Scientist: What surface does this antibody Fv cover on mL67 (mhr1), the large ribosomal subunit protein of Schizosaccharomyces pombe?

The target: MLEKNKYLYIFRHIQTNQVLLSQGNVLKKTALFQLPYPLQKPVAPNGMRPAKLRKDHWVPLLKVEFPNESMFQSVFMQLLNYRKYRSVQPLTSDLLKLPIPVRRRKIMRQEVPNTIADLADILNKEKFPENSVRLQLSDKSDSEYADWPPSVQIDSEEIKLSRGFREKTTVDEAR

The starting design: VH: QVTLKESGPTLVKPTQTLTLTCTFSGFSLSKYGVGVAWIRQPPGKALEWLAHIYWDDDKRYYPALKNRLTITKDTSKNQVVLTMTNMDPVDTATYYCARLRYYGRSGYFDYWGQGTLVTVSS VL: EIVLTQSPDFQSVTPKEKVTITCRASQSIGYFIHWYQQKPDQYPKLLIKYASRVFSGVPSRFSGSGSGTDFTLTINSLEAEDAATYYCQQYESEPLTFGQGTKVEIK

Here is the predicted structure of the unmutated complex.
Amino acid sequence: MLEKNKYLYIFRHIQTNQVLLSQGNVLKKTALFQLPYPLQKPVAPNGMRPAKLRKDHWVPLLKVEFPNESMFQSVFMQLLNYRKYRSVQPLTSDLLKLPIPVRRRKIMRQEVPNTIADLADILNKEKFPENSVRLQLSDKSDSEYADWPPSVQIDSEEIKLSRGFREKTTVDEAR
Amino acid sequence: QVTLKESGPTLVKPTQTLTLTCTFSGFSLSKYGVGVAWIRQPPGKALEWLAHIYWDDDKRYYPALKNRLTITKDTSKNQVVLTMTNMDPVDTATYYCARLRYYGRSGYFDYWGQGTLVTVSS
Amino acid sequence: EIVLTQSPDFQSVTPKEKVTITCRASQSIGYFIHWYQQKPDQYPKLLIKYASRVFSGVPSRFSGSGSGTDFTLTINSLEAEDAATYYCQQYESEPLTFGQGTKVEIK
Repeated sequence: MLEKNKYLYIFRHIQTNQVLLSQGNVLKKTALFQLPYPLQKPVAPNGMRPAKLRKDHWVPLLKVEFPNESMFQSVFMQLLNYRKYRSVQPLTSDLLKLPIPVRRRKIMRQEVPNTIADLADILNKEKFPENSVRLQLSDKSDSEYADWPPSVQIDSEEIKLSRGFREKTTVDEAR
Repeated sequence: QVTLKESGPTLVKPTQTLTLTCTFSGFSLSKYGVGVAWIRQPPGKALEWLAHIYWDDDKRYYPALKNRLTITKDTSKNQVVLTMTNMDPVDTATYYCARLRYYGRSGYFDYWGQGTLVTVSS
Repeated sequence: EIVLTQSPDFQSVTPKEKVTITCRASQSIGYFIHWYQQKPDQYPKLLIKYASRVFSGVPSRFSGSGSGTDFTLTINSLEAEDAATYYCQQYESEPLTFGQGTKVEIK
């Protein structure tokens, strides 16, 4: 009997700080559809996502264990919806004052804290039993981006694996 | 547990400078997406945003009052200070400090202080 | 400057009845509207953020909807403790502004 998935995995890009949501501990190419069109310029409506998933560029950000698959699916879909709503909103006047390269970096850098805050917002609205949702972070200080409900137990152990394969490669640069 | 509390004079004479201090606990102003704002409410009237300061020391002021307002922070003391010059009787209001949460390209105030009434009269 | 106009300014409502408060923005602000409740002699408390996201601890009888220029706060079945003044607030652009408020009383 196949075991039902109850884990959410979130990855961060090592350079841009963009975020990908995943049902598995290994990213699939289809996760790239979560990213907007190329960051340099607006593209035609049928423009392409990055052609390849560079797994060595994506590191674990956090992992969540839910009580069951139904709760996982509900939260996962809500997170995708939060990101979609944010991505289609017009830029604020504060962002528009910035030079385009600076503006893009600032928007992408916000994805990590925004995703964490969205997750906490969803979990605060859900009525999960106390300590029924286990959160594990790669950097425990990232939990400071949000206020967590009593249903969330933050694991004292950080995620040690870094890259979606055996070793960290971003700091050493691609060879 | 997040708390904020306003302190400063409750009576100010016209033309004087008002200095208000917001002392907060239960959060760090160095955390991304966090700010502290000052909002006032004249008796029986609507809320008016005055200024806020972000975690990265970026500051915003209500344009019509910009020349009269200065906002600063001391993260080691968990304090934010508002200075408002050239006070006038129309500035009589309850002054609140509130925690600003800025994510999703907008900001809202999730926790407020109790407020302090500042009366401007001779 | 974005002006938020609330309607009505005042309503007196029988307990258990539905309360509807509107907020109209002078220009499109997406969903960047937030709602507050201020009971007499109290500081404001956050109810709803981003038009429809109900804040933690807020009773389920409160809901929000709308986008663009027209937004609605709904109290499905008014309770005695809901007598308060309600404010909408935007921060789509500077300056951050509030609506003029809607006072709700128990009839």

Colleague: A mostly helical patch with adjoining loops, mixing charged, polar and hydrophobic side chains. All structures and binding effects here are computed, and none has been tested at the bench. Binder residues are marked HC or LC for heavy or light chain, and numbering is sequential along each chain.

Scientist: Does HC R60H with LC F32N make a better binder?

Colleague: No, it is predicted to be a worse one. Neither the start nor this mutant settles into a reliable pose, so contacts cannot say why. The start remains the working design.

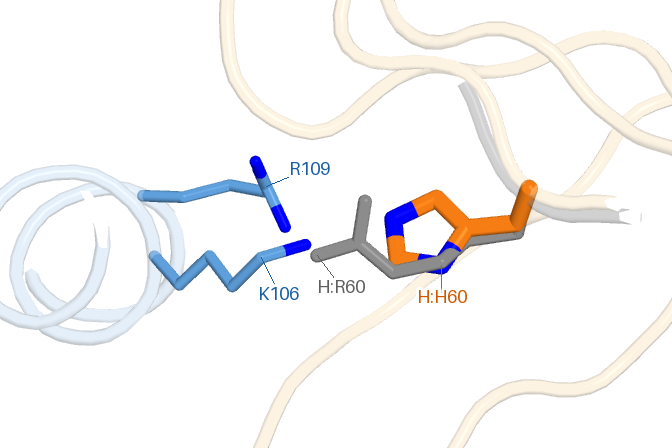
HC R60H near target K106 and R109, with the old binder laid onto the new pose, the old side chain gray, the new orange and target residues blue. The close-ups each come from a single predicted structure, whose polar contacts are dashed; the text goes by what most predictions agree on, which may be fewer bonds.

Scientist: Is HC G104S with LC F32M an upgrade?

Colleague: No, a predicted downgrade. The swaps add a hydroxyl to CDR-H3 and take a ring from CDR-L1, but the binder's placement is too uncertain to interpret either.

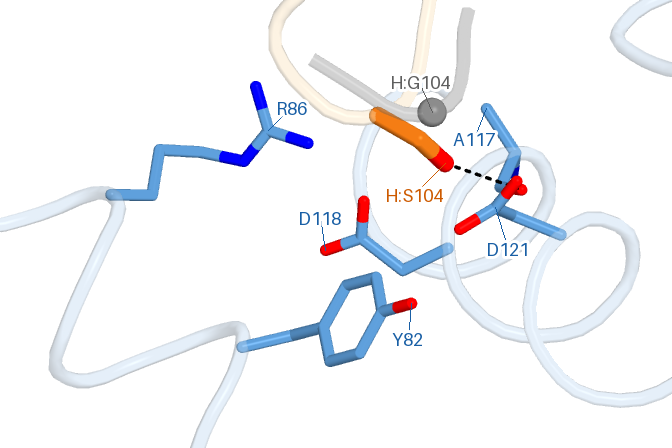
HC G104S near target R86, D118 and D121, with the old binder laid onto the new pose.

Scientist: Should HC G104N with LC R53Y go into affinity maturation?

Colleague: Probably not; the pair seems to undermine predicted binding. With an amide in CDR-H3 and one less positive charge in CDR-L2, there is still no dependable pose.

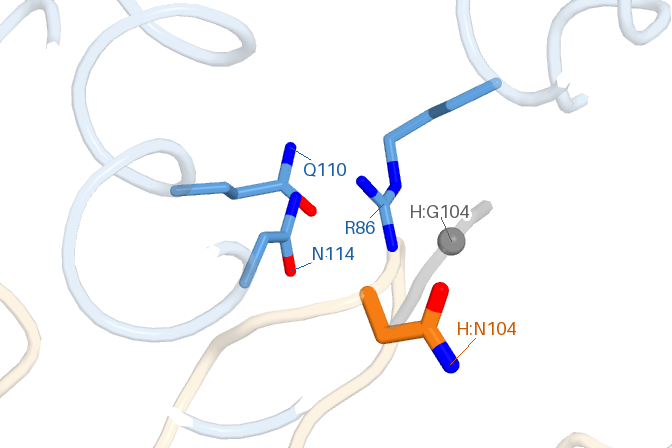
HC G104N with target R86, Q110 and N114.

Scientist: Does HC G104D with LC V54S tighten or loosen the modelled complex?

Colleague: It tightens it greatly, and this mutant becomes the working design. A defined pose appears, in which HC D104 rests against target R86, forms a salt bridge with it, and hydrogen-bonds through its backbone to target N114. LC S54, in CDR-L2, only grazes target D121. The aspartate looks like the larger contributor, but the swaps arrive together, so neither can claim the gain alone.

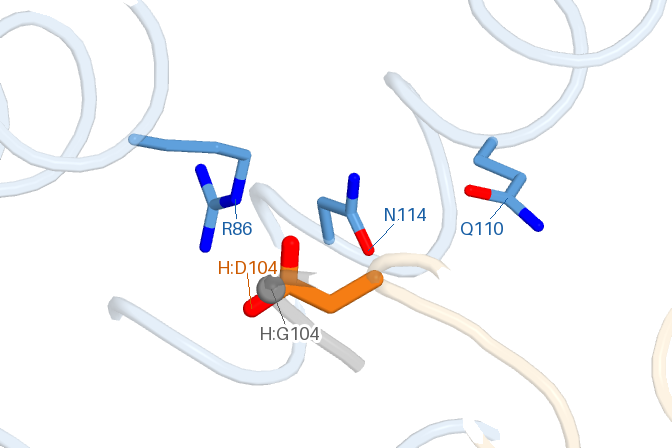
HC G104D with target R86, Q110 and N114.

Scientist: Does HC D104Q with LC S54V improve binding, or is it a liability?

Colleague: It's a severe liability in the prediction, and the pose becomes uncertain again. Glutamine cannot form the salt bridge to target R86, and valine puts a hydrophobic group back where serine sits beside target D121. Either could matter, so both earlier swaps stay.

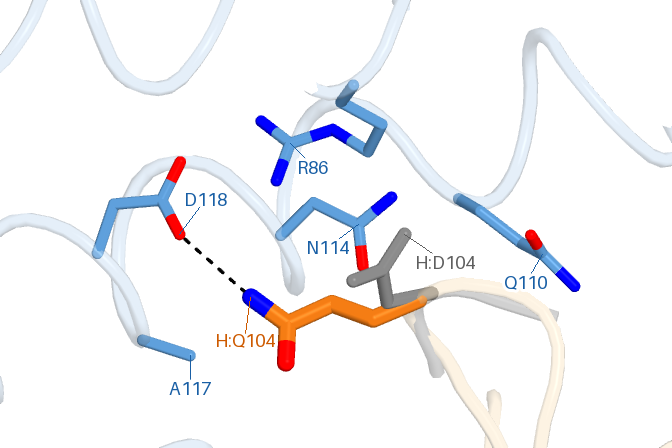
HC D104Q with target R86, N114 and D118.

Scientist: Which way does LC F32H shift affinity?

Colleague: Downward; affinity is expected to drop. The CDR-L1 phenylalanine lies against target T92, which the smaller, more polar histidine hardly reaches. LC E92 also loses a hydrogen bond to the backbone of target S93. New heavy-chain contacts with target E144 and Y145 apparently don't compensate, so phenylalanine stays.

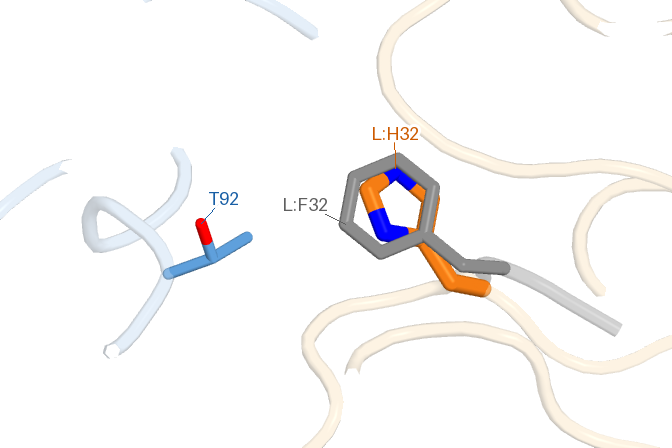
LC F32H with target T92.

Scientist: Does HC R105W make a better binder?

Colleague: Yes, a far better one by prediction, and it joins the working design. The CDR-H3 arginine touches target L95 and hydrogen-bonds to target Q110 and the R86 backbone. Tryptophan instead lies against target L95, K106 and Q110. Removing a positive charge near target R86 and K106 plausibly helps. Elsewhere, HC R60 gains a salt bridge to target D94, while HC D104 loses its own to target R86, suggesting that bridge is dispensable.

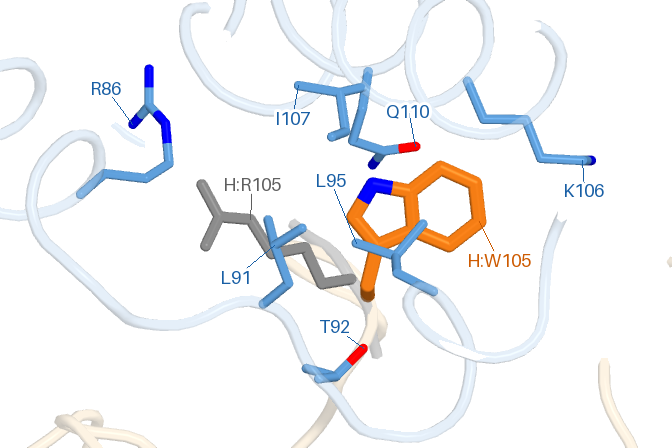
HC R105W with target R86, L95, K106 and Q110.

Scientist: Is HC W105Y an upgrade?

Colleague: No, more of a sidegrade in the model. Tyrosine keeps contact with target L95 and Q110 and trades target K106 for I107, hydrogen-bonding to its backbone. Either neutral ring seems to fit, and the working design keeps tryptophan.

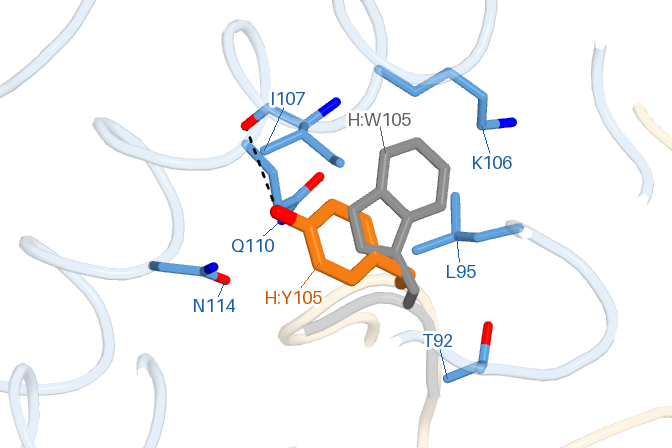
HC W105Y with target L95, K106, I107 and Q110.

Scientist: Should HC R60H, on its own, go into affinity maturation?

Colleague: It's optional; predicted binding seems unaffected. The CDR-H2 arginine pairs with target D94, whereas histidine makes no lasting contact. That salt bridge may be worth little, as is common when water competes for the charges. The swap isn't carried forward.

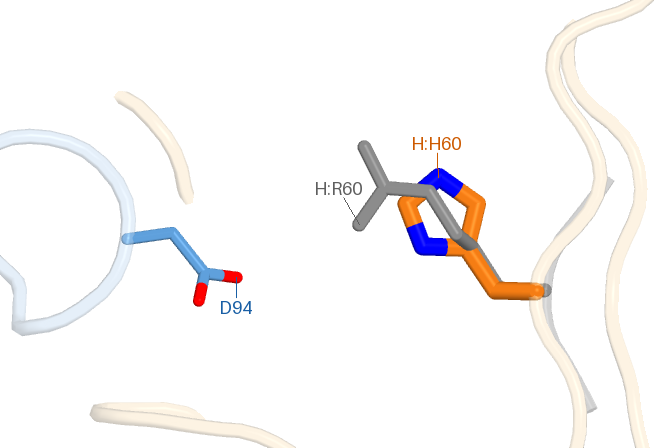
HC R60H with target D94.

Scientist: Does LC E92D tighten or loosen the complex?

Colleague: Neither; the modelled complex is about as tight. The CDR-L3 glutamate hydrogen-bonds to both the backbone and side chain of target S93. Aspartate preserves those bonds and nestles against target T92 and S93, so a shorter acid appears sufficient. Glutamate stays.

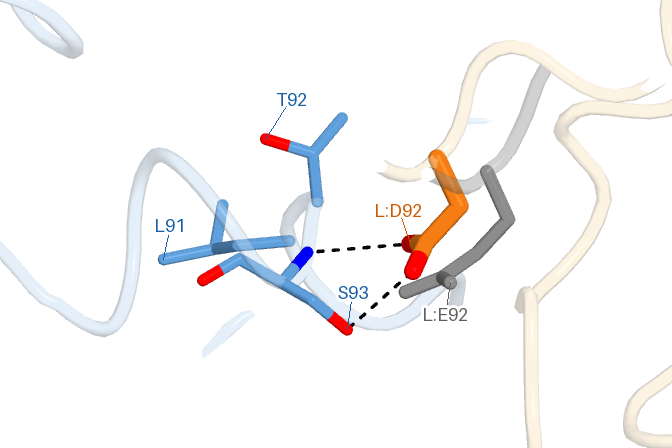
LC E92D with target L91, T92 and S93.

Scientist: Does LC E92S improve binding, or is it a liability?

Colleague: It's a major predicted liability. The hydrogen bonds to target S93 vanish, and serine merely brushes target T92. HC Y103 also loses its hydrogen bonds to target R86 and D118. Since both acids serve, a carboxylate here probably anchors the interface.

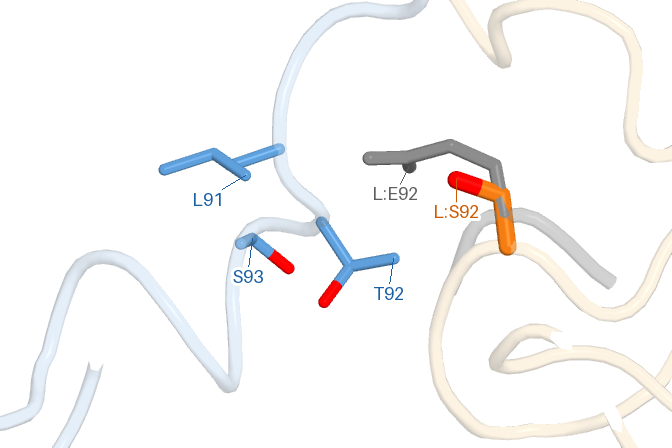
LC E92S with target L91, T92 and S93.

Scientist: In which direction does HC W105N move affinity?

Colleague: Slightly upward, as computed, making this mutant the working design. Asparagine gives up tryptophan's packing against target K106 and Q110, but still touches target L95 and hydrogen-bonds through its backbone to target Q110. HC R101 gains a salt bridge to target D147, though that also appears in mutants that don't improve, so the small gain lacks a clear explanation. With tryptophan, tyrosine and asparagine all ahead of arginine, losing the charge seems more important than adding bulk.

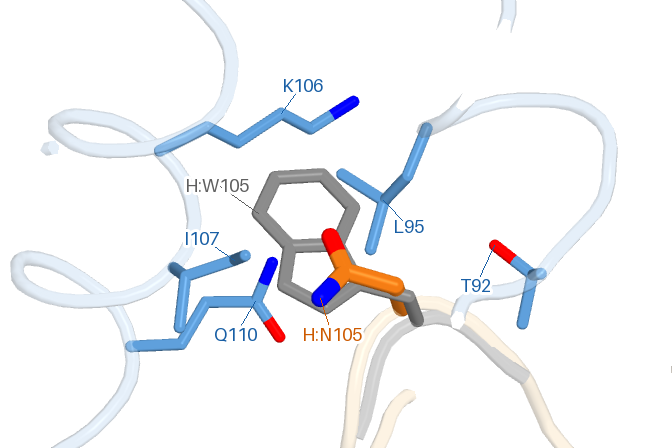
HC W105N with target L95, K106 and Q110.

Scientist: Does HC W55D make a better binder?

Colleague: No, the prediction is a worse one. Neither residue at this CDR-H2 position holds a steady contact with the target, so the cause may be indirect, perhaps a change in loop shape. HC Y102 loses its packing against target Q110, as does LC Y31 against target R86, while new contacts form at the target's C-terminus. Tryptophan stays.

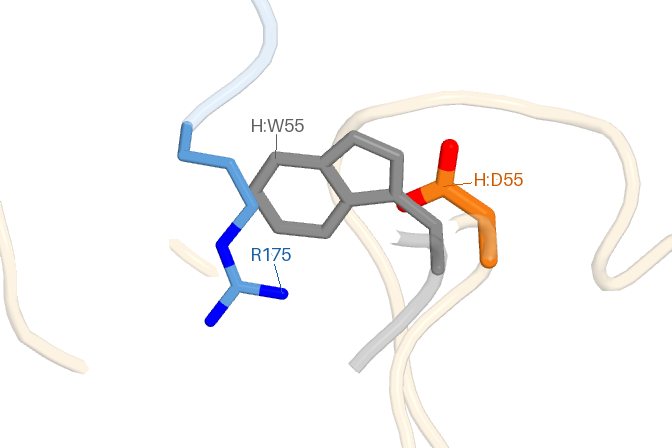
HC W55D with target R175.

Scientist: Is LC Y31Q an upgrade?

Colleague: No, a downgrade in the model. The CDR-L1 tyrosine spreads across target Y85, R86 and Q89, and its backbone hydrogen-bonds to that last residue. Glutamine touches and hydrogen-bonds to target Y85 alone, which suggests this patch suits a broad ring.

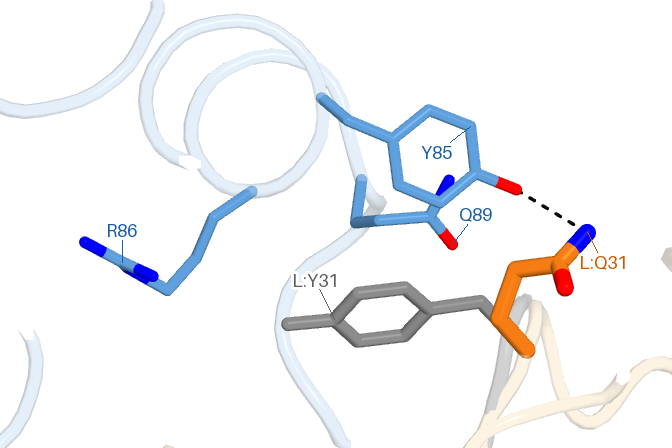
LC Y31Q with target Y85, R86 and Q89.

Scientist: Which design comes out best overall?

Colleague: The one carrying HC G104D, HC R105N and LC V54S. It is predicted to bind far better than the start, with a confidently modelled interface.

Its sequence: VH: QVTLKESGPTLVKPTQTLTLTCTFSGFSLSKYGVGVAWIRQPPGKALEWLAHIYWDDDKRYYPALKNRLTITKDTSKNQVVLTMTNMDPVDTATYYCARLRYYDNSGYFDYWGQGTLVTVSS VL: EIVLTQSPDFQSVTPKEKVTITCRASQSIGYFIHWYQQKPDQYPKLLIKYASRSFSGVPSRFSGSGSGTDFTLTINSLEAEDAATYYCQQYESEPLTFGQGTKVEIK

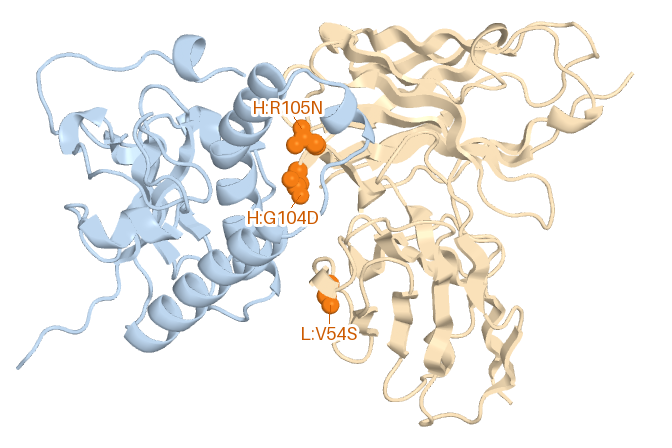
The whole final complex, target pale blue and binder pale orange, with side chains that differ from the start as orange spheres.

Scientist: So what does this target want from a binder?

Colleague: On the light chain, the predictions favor an acid at LC 92 to hold target S93, tyrosine at LC 31 across target Y85, R86 and Q89, and phenylalanine at LC 32 against target T92. On the heavy chain, they favor aspartate at HC 104 beside target R86, seen only together with serine at LC 54, and an uncharged residue at HC 105 against target L95. HC Y103 also makes broad contact, including target R86 and D118, though no swap tests it. HC 60 tolerates histidine as well as arginine.

They argue against arginine at HC 105, serine at LC 92, and smaller, more polar replacements for the aromatics at LC 31, LC 32 and HC 55, even though the last has no steady contact with the target.